# Reading a nanobody interface on a glutaredoxin-like domain

The starting design is a 119-residue nanobody modelled against a glutaredoxin-like domain from Actinopolyspora. Its CDR2 lies along a target strand and the following loop, while CDR3 rests on a helix.

Target sequence: MSETATHEVTLLVRRDCPACDTAAAEIDGVCSEMGVSWSTSDVDADAELRAEYGDRVPVILVDGVEHGFWKVEPQRLRAALAR

Starting nanobody: QVQLAETGGGLVQPGGARTLSCAASESISSFNMIGWYRQAPGKPRELVAEIASDGRTRYGDSLKGRFTISRDNAANTVNLQMNNLAPEDTALYYCNAERWDDDSYEDYWGQGTQVTVSS

Backbone model:
């Protein structure tokens, strides 16, 4: 049993966002392979999220810390989740 | 085997500026991501700045506006311009380079260069 299952991924998104849809599909692929939980949050539903992240959506958080934005790099994400 | 060498560290007065350079033993264009991290005594290592091969940049949250990362392909370096330095910026600054493809991931670290902001 790998300790990698203790990580979680959050994708910060916006409505009507094709880049967000692409990122979600890629994250789902990586997280399903590794048994990692993931979820989305709508930046426009939270004033603090909009202020911090709204101009860089989609944003990838690992364990609540920004990992990257706009583009999911699956092998880089896998490496982060394997730690 | 990739080697990274940091230069530009040293003692600087508060409010001062400093440019750090990271030289690589391979072309910097061969890496997907190159960045700067720092670690002060008793603190975890933290991202300062990183730049992707496609030009995307990312900065640590508390560092926006004071620090700028850039590539210099002619010199084969990645540079960190640091402005308005404060004692809180005192740390060992490391260069990191990442390379990945469909089935591999590698990362490399330099030995670090010390930046000390006098109080």
């Amino acid at each position: 049993m790998s300790e990698t299952a203790t990580h979680e991924v959050t994708l910060l998104v916006r409505r009507d966002c094709p880049a967000c849809d692409t990122a979600a599909a890629e994250i789902d692929g990586v997280c399903s392979e590794m048994g990692v939980s993931w979820s989305t949050s709508d930046v426009d539903a939270d004033a603090e999220l909009r202020a911090e992240y709204g101009d860089r959506v989609p944003v990838i958080l690992v364990d609540g810390v920004e990992h990257g934005f706009w583009k999911v790099e699956p092998q880089r994400l896998r490496a982060a989740l394997a730690r | 085997q990739v080697q990274l060498a940091e230069t530009g560290g040293g003692l600087v007065q508060p409010g001062g500026a400093r440019t750090l350079s990271c030289a690589a033993s391979e072309s910097i264009s061969s890496f997907n991501m190159i960045g700067w991290y720092r670690q002060a005594p008793g603190k975890p290592r933290e991202l300062v700045a990183e730049i992707a091969s496609d030009g995307r940049t990312r900065y640590g949250d508390s560092l926006k506006g004071r620090f700028t990362i850039s590539r210099d392909n002619a010199a084969n370096t990645v540079n960190l311009q640091m402005n308005n330095l404060a004692p809180e910026d005192t740390a060992l600054y490391y260069c990191n380079a990442e390379r990945w493809d469909d089935d591999s991931y590698e990362d490399y670290w330099g030995q670090g260069t010390q930046v000390t902001v006098s109080s």

Numbering runs sequentially along each chain, without an antibody scheme. The binder's R56 and R58 meet the target around F69, and its M33, E50, E98, W100 and Y105 surround target R76. Every structure and binding verdict here comes from computation, not experiment. Each step tests swaps in the binder against the incumbent, the best design so far.

## CDR2 and the target strand

What do T57->V and R58->K in CDR2 do alongside D102->G in CDR3? Predicted affinity decreases. T57 and D102 only graze the target, whereas R58 hydrogen-bonds to the backbone of target E66 and H67. Lysine may be a poor substitute for arginine's forked tip, but the variant has no reliable pose and the swaps cannot be separated.

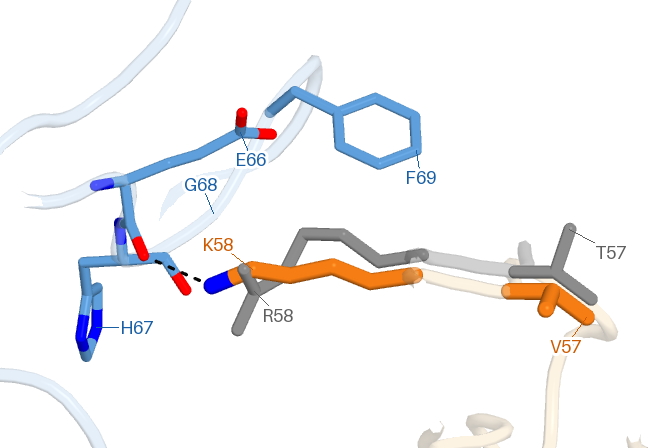
R58->K and T57->V, with old side chains in gray, new ones in orange, and target E66, H67, G68 and F69 in blue. Throughout, dashed lines are the polar contacts of just the one model drawn; only those that persist from model to model count as bonds in the text.

How does R56->S in CDR2 fare? It is predicted to diminish binding sharply. The arginine lies against target F69, W70 and K71, hydrogen-bonds to the F69 backbone and forms a salt bridge with E73. Short, neutral serine probably cannot span those partners, and no convincing pose emerges.

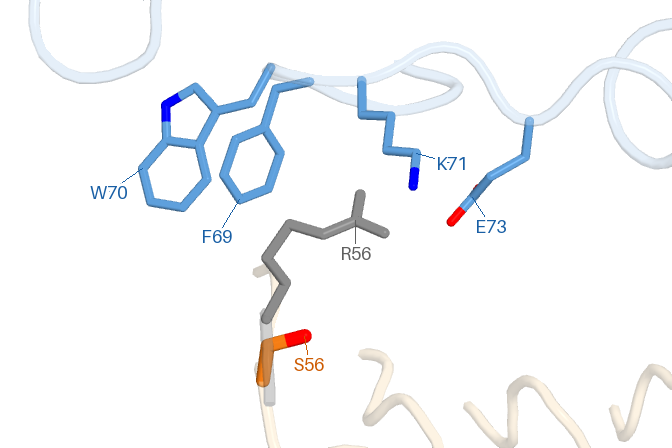
R56->S beside target F69, W70, K71 and E73.

## CDR3 and the target helix

What happens with E98->H, S104->D and Y105->F, all in CDR3? Predicted affinity decreases steeply. In the incumbent, E98 pairs with the charge of target R76, Y105 leans on target R76 and A79, and S104 brushes target Q75. Losing the salt bridge is a plausible cost, though three swaps and an uncertain pose leave the cause open.

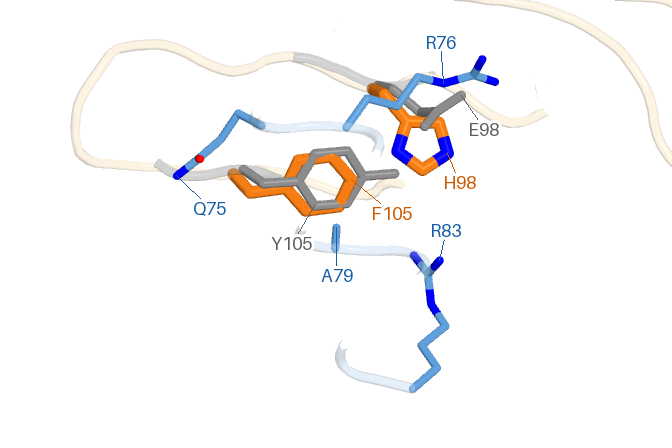
Y105->F and E98->H laid onto the earlier pose, near target Q75, R76, A79 and R83.

Does D103->L in CDR3 make a difference? It is predicted to boost binding, and the variant becomes the incumbent. Both side chains merely skim target Q75, so local contacts do not explain the gain. Elsewhere, binder R58 gains a salt bridge with target E66, suggesting that replacing the charged residue subtly shifts how the nanobody sits.

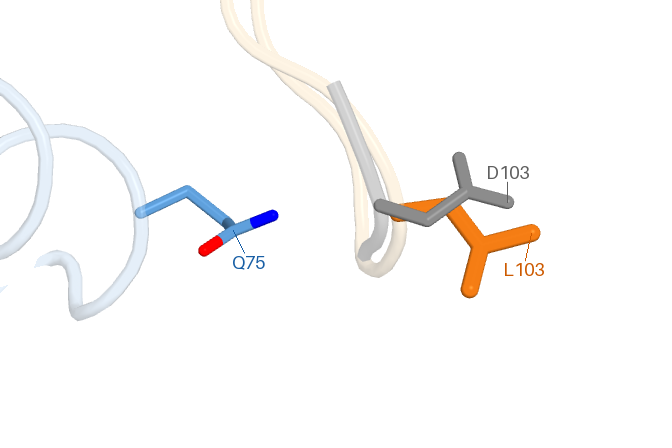
D103->L next to target Q75.

What about Y105->I, further along the loop? Predicted affinity falls a long way. Tyrosine offers a flat ring to target R76 and A79, a surface that branched isoleucine probably cannot reproduce. The variant cannot be placed with confidence.

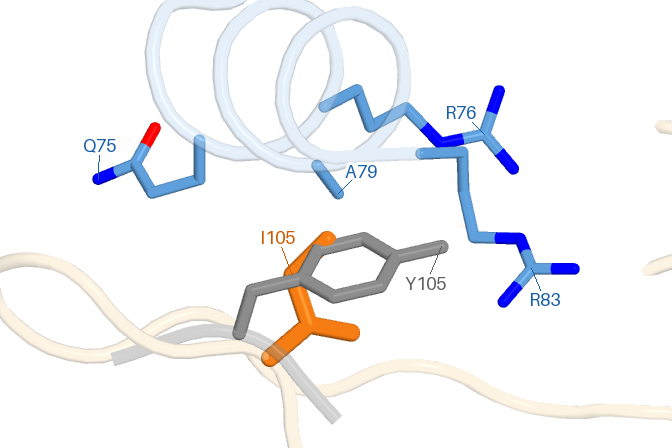
Y105->I with target Q75, R76, A79 and R83.

## Around target F69

How does T57->Y in CDR2 play out? Predicted affinity decreases. Either residue makes only glancing contact with target F69. Elsewhere, binder M33 loses its packing against target R76, and binder W100 against target Q75, while binder D54 nears the like-charged target E73. These costs may outweigh a new salt bridge from binder D107 to target R83.

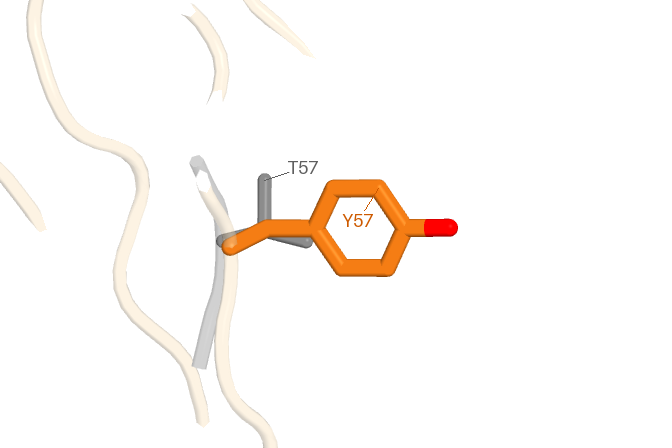
T57->Y, with no target residue close enough to draw.

What comes of E50->W and R58->L in CDR2, together with D102->N in CDR3? Predicted affinity increases, and all three join L103 in the incumbent. Position 50 trades a salt bridge with target R76 for packing against target F69. L58 gives up arginine's backbone hydrogen bonds and salt bridge, but still touches target E66 and F69 and removes a positive charge near target R76. Position 102 keeps a backbone hydrogen bond to target Q75. Hydrophobic cover for F69 and reduced repulsion may explain the gain, though no single swap can claim it.

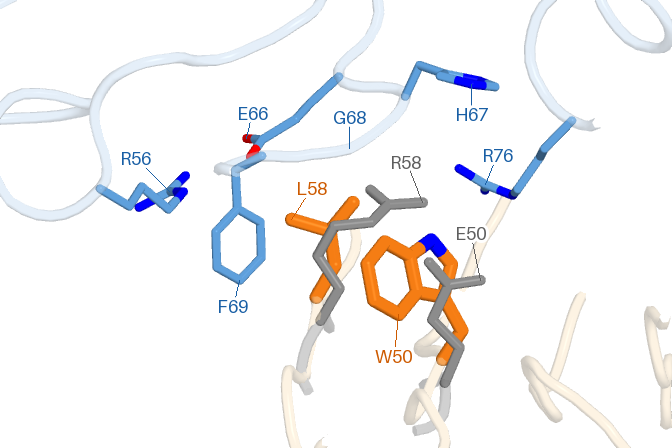
R58->L and E50->W among the target's R56, E66, H67, G68, F69 and R76.

Does L58->I matter in CDR2? It is predicted to diminish binding greatly. Both isomers contact target E66 and F69, but binder W50 shifts from target F69 to R76. Branching closer to the backbone may disturb that aromatic pairing.

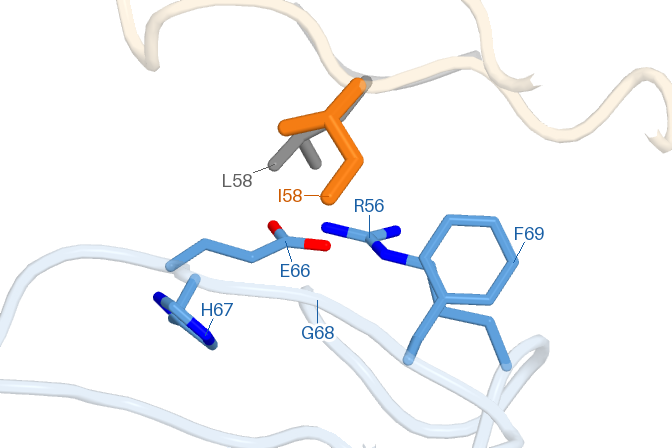
L58->I facing the target's R56 and E66 through F69.

And L58->M, combined with D101->A and S104->V in CDR3? A large decrease in predicted affinity follows. L58 sits against target E66 and F69, while D101 and S104 hardly reach target Q75. Flexible methionine could fit less well, or CDR3 could change shape; without a trustworthy pose, the cause stays unresolved.

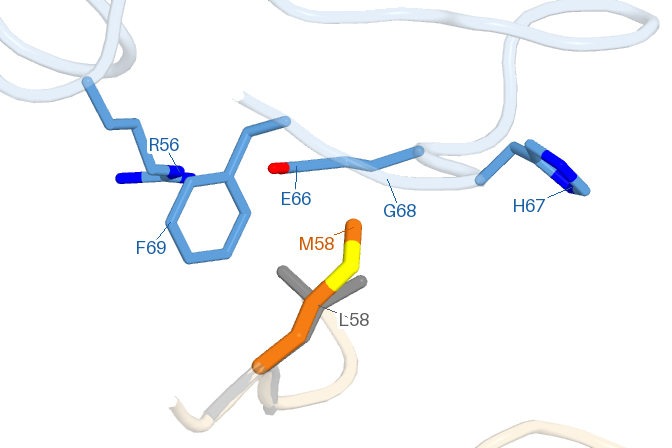
L58->M laid onto the earlier pose, by the target's R56 and E66 through F69.

## Around target A79 and R83

What does Y105->F in CDR3 do alone? Predicted affinity decreases. Phenylalanine preserves the packing against target R76 and A79, but the incumbent's tyrosine also hydrogen-bonds to target R83. That bond disappears with the hydroxyl, probably accounting for the loss.

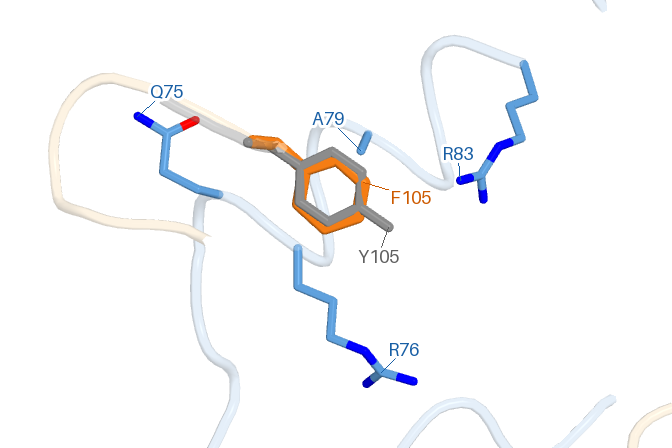
Y105->F beside target Q75, R76, A79 and R83.

How does Y105->K compare with the incumbent? Predicted binding is much weaker, and no dependable pose appears. Lysine removes both ring and hydroxyl, and would bring a positive charge toward target R76 and R83.

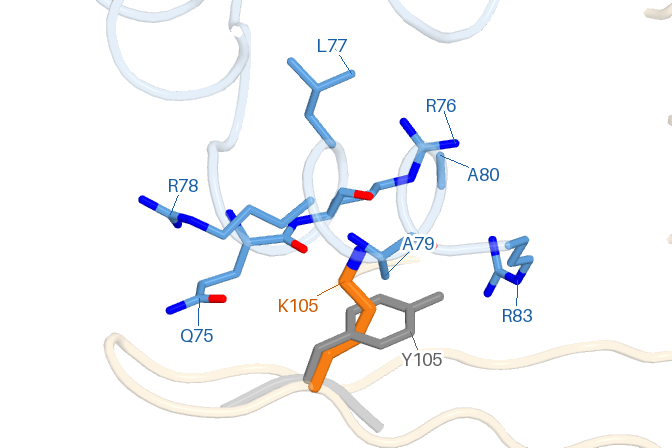
Y105->K laid onto the earlier pose, along target Q75 through A80 and R83.

What follows from D107->N in CDR3? Predicted affinity drops sharply. Aspartate forms a salt bridge with target R83, which neutral asparagine cannot do. The nanobody is modelled in a different pose, with N107 hydrogen-bonding to the backbone of target D16 and touching P18. The charge pair may therefore help hold the incumbent in place.

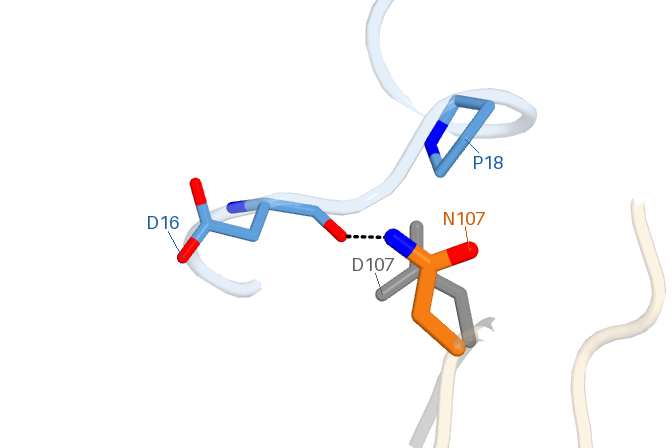
D107->N near target D16 and P18, with the old binder laid onto the new pose.

Where does Y105->H lead? It is predicted to diminish binding substantially. The pose changes here too, and histidine meets target R14 and C17 instead of R76, A79 and R83. Its smaller, more polar ring seems unable to match tyrosine's packing and reach.

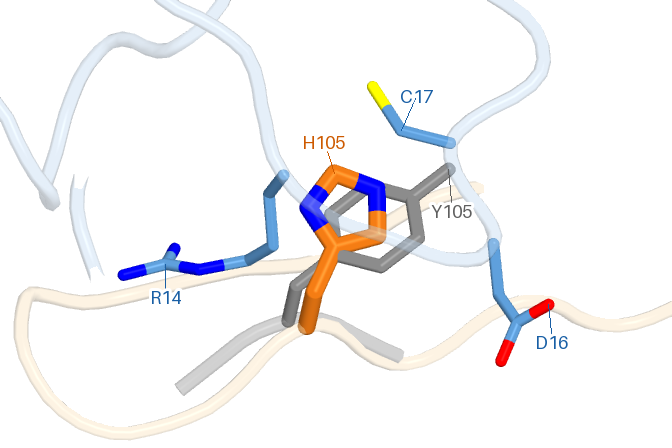
Y105->H near target R14, D16 and C17, with the old binder laid onto the new pose.

## Around target E73 and Q75

What is the effect of N102->H in CDR3? Predicted affinity decreases greatly. Both residues hydrogen-bond to target Q75 through the backbone, so the contacts offer no explanation.

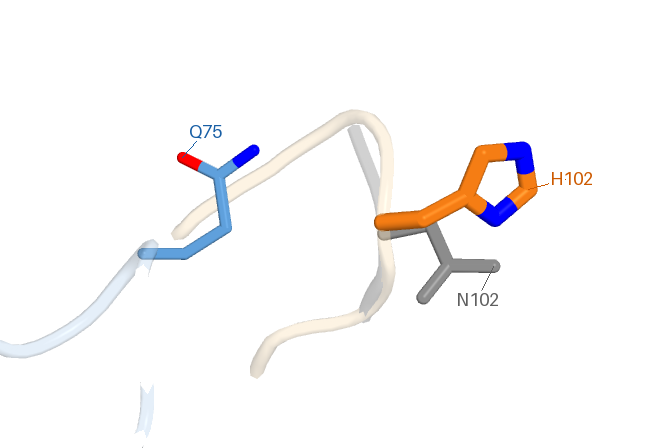
N102->H beside target Q75.

How about R56->Q in CDR2? The predicted loss of binding is large, with no settled pose. Glutamine can donate hydrogen bonds, but lacks arginine's charge for target E73 and its reach along F69, W70 and K71. Serine shares those shortcomings, suggesting that length, charge or both matter.

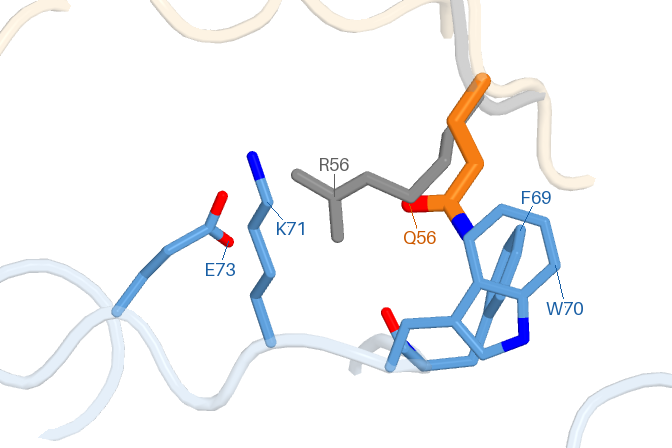
R56->Q laid onto the earlier pose, with target F69, W70, K71 and E73.

What does D101->W bring to CDR3? It is predicted to diminish binding heavily. Aspartate only grazes target Q75, and tryptophan finds no consistent partner. An effect on loop shape is possible, but the contacts do not reveal the cause.

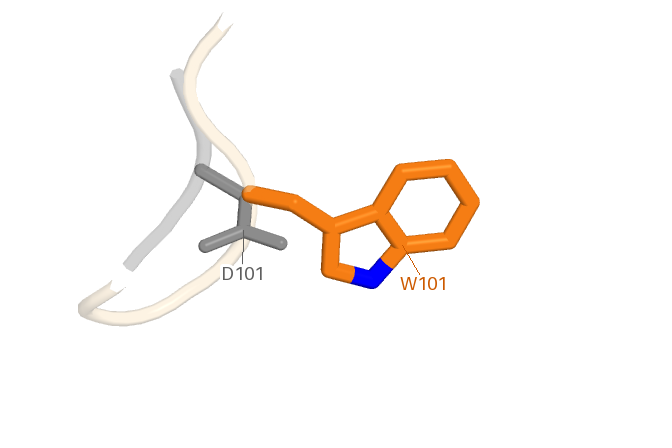
D101->W, with no target residue near enough to show.

## The whole interface

The best design carries E50->W, R58->L, D102->N and D103->L. Its predicted affinity is far above that of the start, and its interface is modelled with moderate confidence.

Final nanobody: QVQLAETGGGLVQPGGARTLSCAASESISSFNMIGWYRQAPGKPRELVAWIASDGRTLYGDSLKGRFTISRDNAANTVNLQMNNLAPEDTALYYCNAERWDNLSYEDYWGQGTQVTVSS

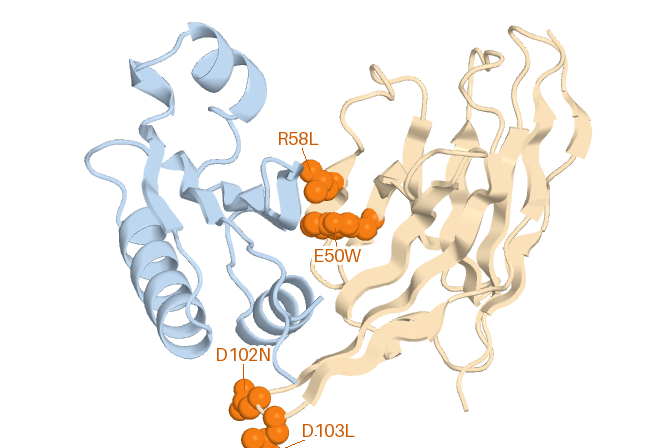
The final complex, with the target in pale blue, the binder in pale orange and side chains that differ from the start as orange spheres.

Along the target's strand and loop, the predictions favor a long, positive arginine at binder position 56, reaching target E73. They also favor aromatic W50 and hydrophobic L58 against target F69, a pair introduced together with N102.

Along the helix, they favor tyrosine at binder position 105, with its ring on target R76 and A79 and its hydroxyl at R83. The binder's acidic E98 and D107 pair with those two arginines, although E98 is never changed alone. Binder M33 and W100 add packing but remain untested, and leucine is preferred to aspartate at 103.

The predictions argue against shortening and neutralizing binder R56, removing the charge of D107, replacing Y105 or putting isoleucine at 58. They also disfavor the larger rings tried at 57, 101 and 102, even though those positions make little contact with the target.